# Nanobody mutations against a 3-oxoacyl-ACP synthase

The target was 3-oxoacyl-ACP synthase from the Bacillus cereus group, possibly a single domain of it.

Target sequence: MGINELIEEQTKIKRPILTPEEQEIIEKKIIDSYTSESEILLTYFEDGRLLTCYMTVVNMNSLKRSITCTDPYHNKIKINFKDIIHIQ

Starting nanobody, numbered sequentially: QVQLAESGGGLVQAGGSLRLSCAASGRTFDLDFLGWFRQAPGKERDFVAGIVELFESPYYADSVKGRFTITRDNYKNTLYLQMDSLKPEDTAVYYCKGKGSESGSGKPENVWGQGTLVTVSS

Modelled complex:
């Protein structure tokens, strides 16, 4: 294990726990992005880290409880709903 | 293609009630979002209420919470907006909007109705 890998292991966090109020705000902003095709600044949990990127919600999957977004580079990114932590 | 048609608008006195209907016709498909928007003269269309398949509860604009109720009848393919305790500021053209895709058909599409006028007099 190299020193960079050891540092990354020490800085990983657990998935944040959201309040019901925070969850409701996130849901409203997802709806607005999907229906208005508007860009949002989305923070999500992945592999012990929080990642923040501009995204537009382009699809939803209620069975898998996930959304599909596009980033400014036109990559499609699927994000499980439980991993969405904050939307500015 | 799917088409949305609103009805139930009209003239009502403040404090009164109206029920709007939005009938879906054409091929059936999964709508991820189905809801109501409104546009007052000289203003942009504003969200009023919506139902999203991904989430369990209906969503309402703060200005209508407690006064409006959105419901969906899947047998009739009809979305309803019960509007109670109406105020003059609720005066607008009300539009039904859907977004979704036919089962597995790809990119979701937006569908708008033609609108129904609601006028609330003081």
């Amino acid at each position: 294990m190299g020193i960079n890998e050891l540092i990354e292991e020490q800085t990983k966090i657990k998935r944040p726990i959201l309040t019901p109020e925070e969850q409701e705000i996130i849901e409203k902003k997802i709806i607005d992005s999907y229906t208005s095709e508007s860009e949002i600044l989305l923070t999500y949990f992945e592999d012990g880290r929080l990642l923040t990127c501009y995204m537009t919600v382009v699809n939803m999957n209620s069975l898998k409880r996930s959304i599909t977004c596009t980033d400014p580079y036109h990559n499609k990114i699927k994000i499980n709903f439980k991993d969405i932590i904050h939307i500015q | 293609q799917v088409q949305l048609a609103e009805s139930g608008g009209g003239l009502v006195q403040a404090g009164g009630s109206l029920r709007l209907s939005c009938a879906a016709s054409g091929r059936t498909f999964d709508l991820d979002f189905l809801g109501w928007f409104r546009q007052a003269p000289g203003k942009e269309r504003d969200f009023v209420a919506g139902i999203v398949e991904l989430f369990e509860s209906p969503y309402y604009a703060d200005s209508v919470k407690g006064r409006f109720t959105i419901t969906r009848d899947n047998y009739k393919n009809t979305l309803y907006l019960q509007m109670d305790s109406l105020k003059p500021e609720d005066t607008a053209v009300y539009y039904c909007k859907g977004k979704g895709s036919e089962s597995g058909s790809g990119k979701p599409e937006n569908v708008w109705g033609q609108g129904t006028l609601v006028t609330v007099s003081s």

All structures and effects on binding described here were computed, not measured.

## D32T, F33V and Y59F

The first design, with D32T, F33V and Y59F, was a large predicted loss. In the starting binder, D32 hydrogen-bonded to target Y34, F33 lay against target I31, Y34 and T35, and Y59 hydrogen-bonded to target E27. The mutations removed a charge, a ring and a hydroxyl, but the variant could not be placed reliably, leaving the cause open.

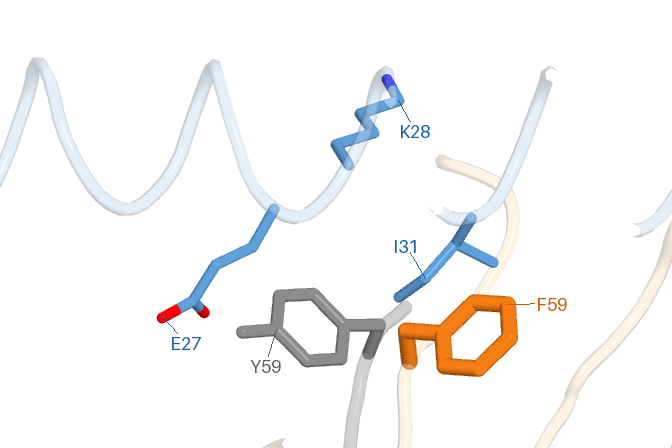
Y59F beside target E27, K28 and I31, with the old side chain gray, the new one orange and target residues blue. Only one of the repeated predictions is pictured each time, with dashes for its possible hydrogen bonds; the text counts only contacts that most of the models share.

## E53N, F55L and G106S

Combining E53N, F55L and G106S was predicted to be severely damaging. Binder E53 and G106 had only grazed the target, whereas F55 in CDR2 rested on target E27, I30, I31 and F81. Losing that ring was a plausible cause, although no trustworthy complex emerged.

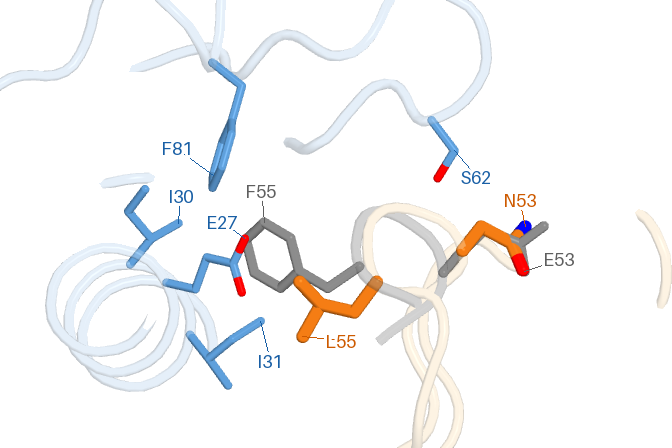
F55L and E53N with target E27, I30, I31, S62 and F81.

## D32R, F55M and P108G

A large predicted loss followed D32R, F55M and P108G. These reversed a charge beside target Y34, made the F55 side chain flexible, and removed a proline that touched target Y34 and N59. The binding geometry was uncertain, and the starting nanobody remained the incumbent, the best design so far.

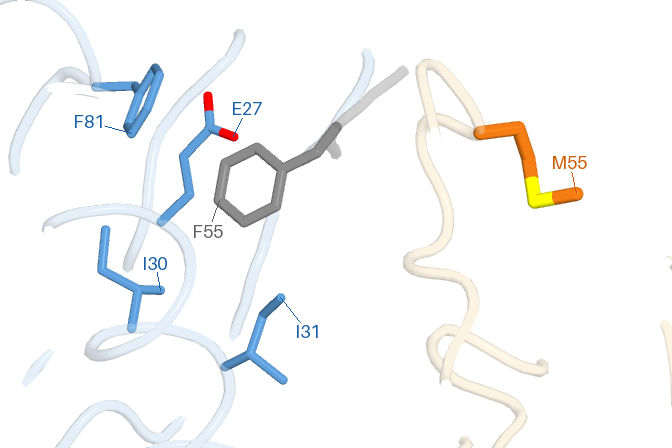
F55M, laid onto the incumbent's pose, with target E27, I30, I31 and F81.

## S57K, P108D and N110S

Together, S57K, P108D and N110S were predicted to be advantageous. Binder S57 had made no stable contact, but lysine there formed a salt bridge with target E27. In CDR3, D108 added what proline could not: hydrogen bonds to target Y34, N59 and the M60 backbone, plus a backbone pairing with target V58.

S110 gave up the asparagine's hydrogen bond to target E37, and binder D32 lost its bond to target Y34. The new polar contacts presumably outweighed these costs, and all three mutations were carried forward.

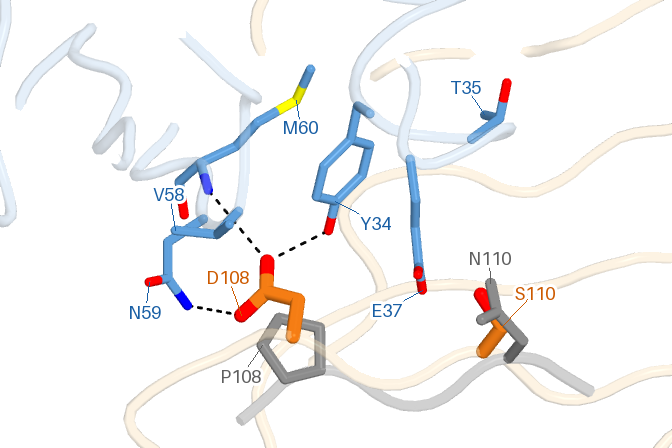
P108D and N110S with target Y34, T35, E37, V58, N59 and M60.

## D32K

D32K alone brought a predicted gain. Like the aspartate, this CDR1 lysine leaned on target Y34 and M60, but it also hydrogen-bonded to target N59 and the M60 backbone. A long side chain ending in a hydrogen-bond donor apparently suited the spot, even though some CDR3 contacts lapsed. This design became the incumbent.

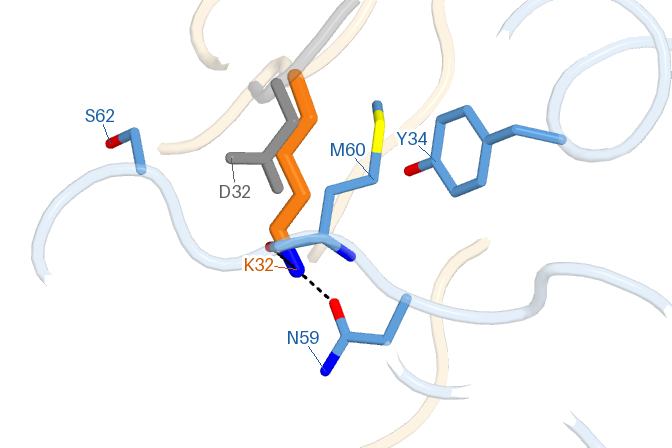
D32K with target Y34, N59, M60 and S62.

## E53D, L54F and D108S

The set E53D, L54F and D108S was predicted to be damaging. Binder D53 gained a hydrogen bond to target S62, and F54 covered more surface than leucine had. However, S108 traded the aspartate's contacts with target Y34 for a bond to the target V58 backbone, and binder K32 lost its bond to target N59. Those changes may have outweighed the extra packing.

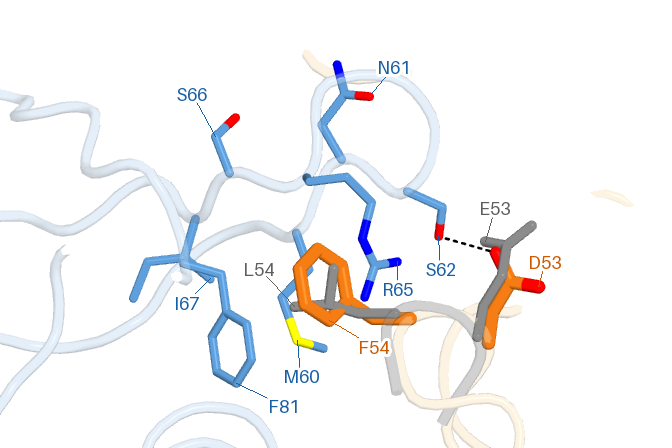
L54F and E53D with target M60, N61, S62, R65, S66, I67 and F81.

## F33V

By itself, F33V produced a predicted loss. Valine still touched target Y34 and T35 but no longer reached I31, and binder V52 lost contact with target M60. The larger ring probably filled the space against this target helix better.

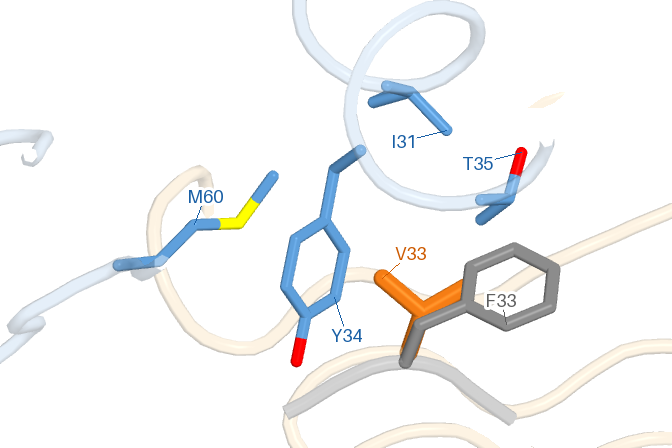
F33V with target I31, Y34, T35 and M60.

## F55V

The single mutation F55V was predicted to be highly damaging. Valine kept target E27 and I31 but fell short of I30 and F81, while binder F33 came away from target I31 and Y34. New CDR3 contacts did not compensate. The ring seemed to anchor CDR2 in a largely hydrophobic patch, consistent with the earlier designs carrying leucine or methionine there.

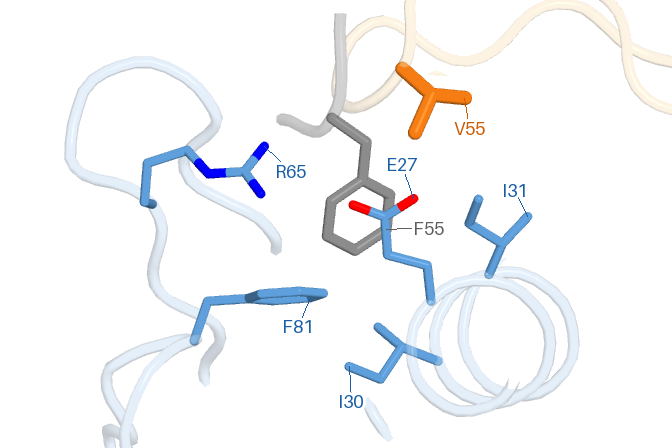
F55V with target E27, I30, I31, R65 and F81.

## L54F

L54F on its own was predicted to be tolerated, with essentially no change. Phenylalanine retained leucine's packing on target M60 and R65 and its backbone hydrogen bond to R65, and spread onto target N61, S62, S66, I67 and F81. Broader contact did not mean a better design, so the incumbent stood. This also suggested that the earlier loss involving L54F owed more to E53D or D108S.

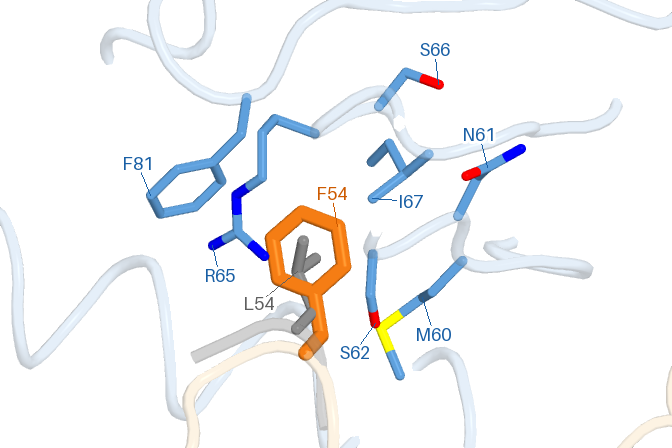
L54F with target M60, N61, S62, R65, S66, I67 and F81.

## V52F, Y59W and K97H

V52F, Y59W and K97H amounted to a large predicted loss. The bulkier F52 and W59 reached target T35 and E24, respectively, but W59 lacked tyrosine's hydrogen bond to target E27. The shorter H97 lost lysine's bond to the target T35 backbone, and the salt bridge from binder K57 to target E27 also disappeared. Added bulk seemed a poor exchange for these polar links.

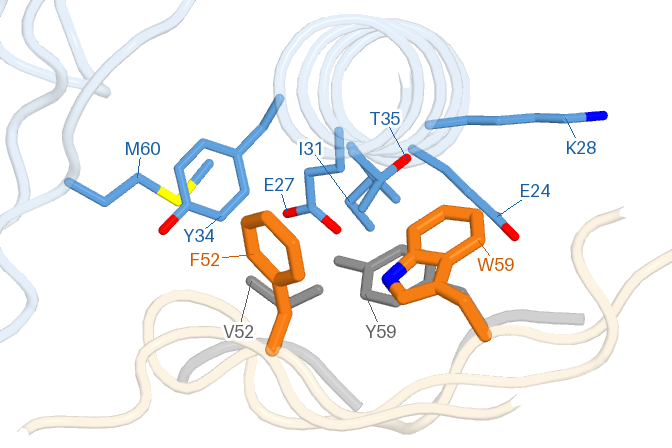
Y59W and V52F with target E24, E27, K28, I31, Y34, T35 and M60.

## F55V, E56Q and D108W

The design carrying F55V, E56Q and D108W was predicted to be severely damaging. Binder E56 had no lasting contact, while tryptophan replaced the small, charged D108 beside target Y34. No dependable pose was found, but F55V, already costly alone, could have accounted for the result.

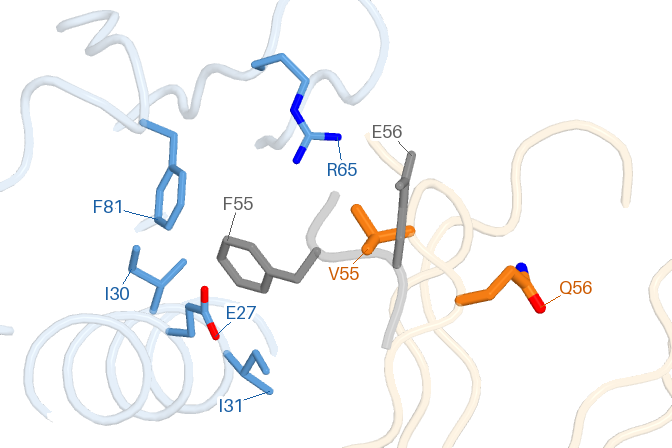
F55V and E56Q, laid onto the incumbent's pose, with target E27, I30, I31, R65 and F81.

## L54F, G100V and K107I

A predicted gain came from L54F, G100V and K107I. Binder F54 again spread from target M60 and R65 toward F81. I107 settled against target V58, a hydrophobic match where lysine had held no stable contact, while V100 stayed off the target. Elsewhere, binder F37 met target T35, although K32 lost target Y34 and N59, and F33 lost target I31.

Because L54F alone had been neutral, the benefit probably required one or both CDR3 mutations. All three entered the incumbent.

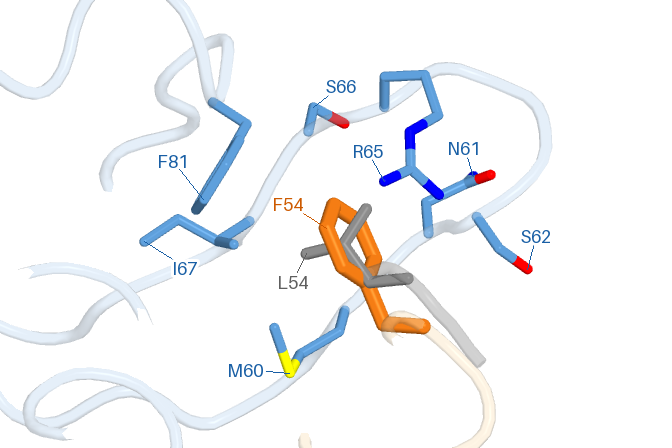
L54F with target M60, N61, S62, R65, S66, I67 and F81.

## D30L, L31I and S105R

D30L, L31I and S105R were predicted to be tolerated, leaving the design about level with the incumbent, and were not kept. Binder positions 30 and 31 had no steady contact before or after. Position 105 bonded to target K76 through its backbone, which arginine could supply as well as serine.

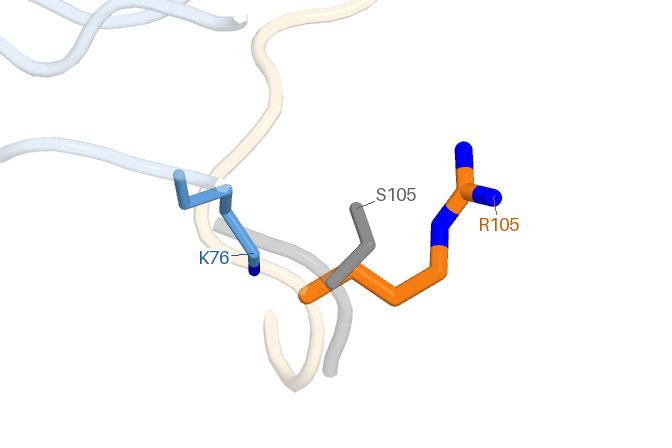
S105R beside target K76.

## S103P, S105R and E109D

Neither a predicted gain nor a loss resulted from S103P, S105R and E109D. Binder positions 103 and 109 stayed clear of the target, and R105 again preserved the backbone bond to target K76. Binder S101 picked up a hydrogen bond to target N59 without evident benefit, so the incumbent stayed.

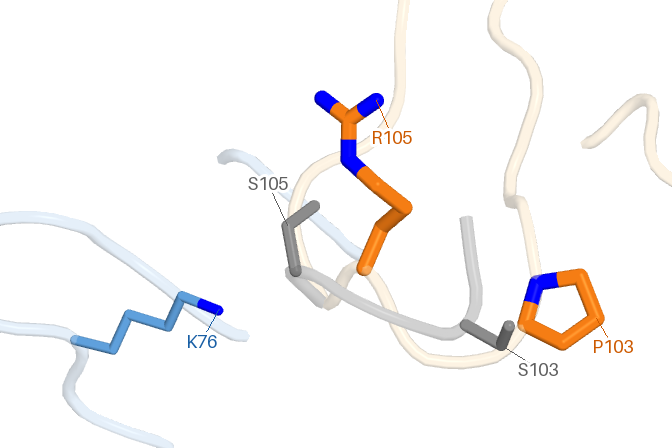
S105R and S103P with target K76.

## F33S, E53S and F54Y

With F33S, E53S and F54Y, the predicted loss was large. Binder S33 barely reached target T35, on which phenylalanine had rested, and S53 gave up a marginal contact with target S62. Y54 lost both the packing on target F81 and the backbone bond to target R65. Its hydroxyl may have fitted poorly, but shrinking F33 was also suspect, given the F33V result.

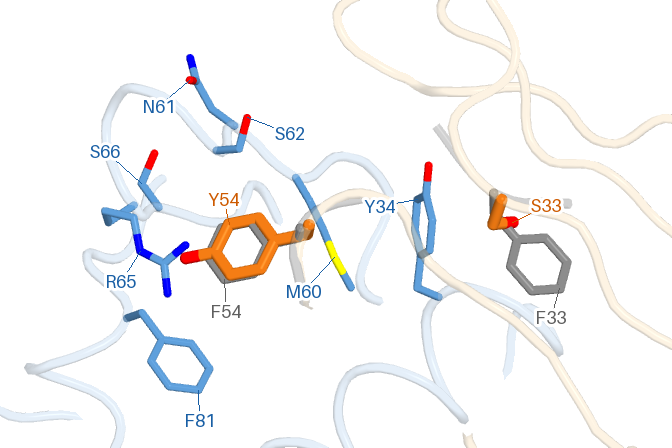
F54Y and F33S with target Y34, M60, N61, S62, R65, S66 and F81.

## L34F, E53D and D108S

L34F, E53D and D108S were predicted to be strongly damaging. Binder position 34 remained off the target, and D53, like E53, only brushed target S62. S108 kept the hydrogen bonds to target Y34 and N59 but lost packing on N59, and binder K97 lost its salt bridge to target E37. These modest changes did not explain so large a loss, though E53D and D108S had also shared an earlier losing design.

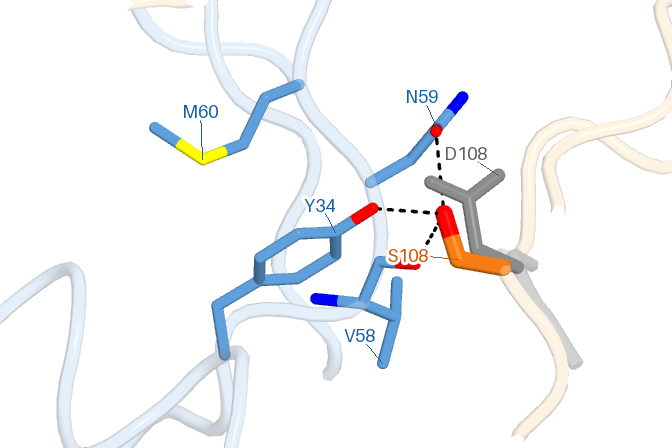
D108S with target Y34, V58, N59 and M60.

## The final design

The best design carried D32K, L54F, S57K, G100V, K107I, P108D and N110S. It represented a large predicted gain over the start, with a confidently modelled interface.

Final sequence: QVQLAESGGGLVQAGGSLRLSCAASGRTFDLKFLGWFRQAPGKERDFVAGIVEFFEKPYYADSVKGRFTITRDNYKNTLYLQMDSLKPEDTAVYYCKGKVSESGSGIDESVWGQGTLVTVSS

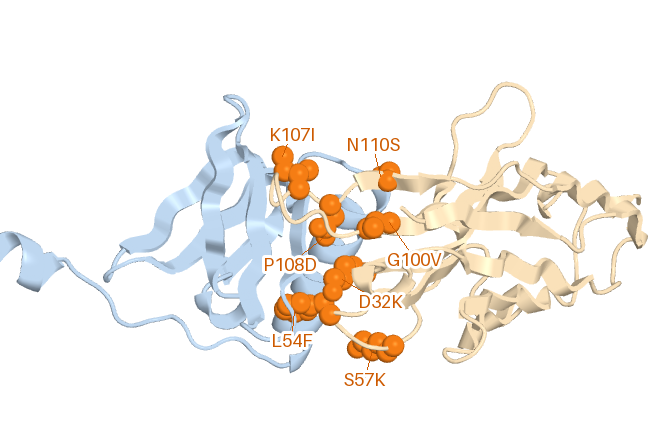
The final complex, with the target pale blue, the binder pale orange and side chains that differ from the start as orange spheres.

## What this target wants from a binder

The predictions favored aromatic rings at binder position 55, against target I31 and F81, and at position 33, against target T35. Position 54 accepted leucine or phenylalanine over target M60 and R65. The best design also placed small hydrophobic side chains, V52 and I107, against target I31 and V58, respectively.

Around this packing, the models favored complementary polar groups: binder K57 and Y59 at target E27, K97 and K99 at target E37, and D108 at target Y34 and N59. Most of this evidence came from combined mutations. Lysine at binder position 32 helped on its own, although its contacts did not persist in the final model.

The clearest things to avoid were smaller side chains at binder positions 55 and 33. Designs that replaced Y59, K97 or D108 also fared badly in the predictions, but always alongside other mutations. Changes at positions 30, 31, 103, 105 and 109, whose side chains held no steady target contact, made little predicted difference.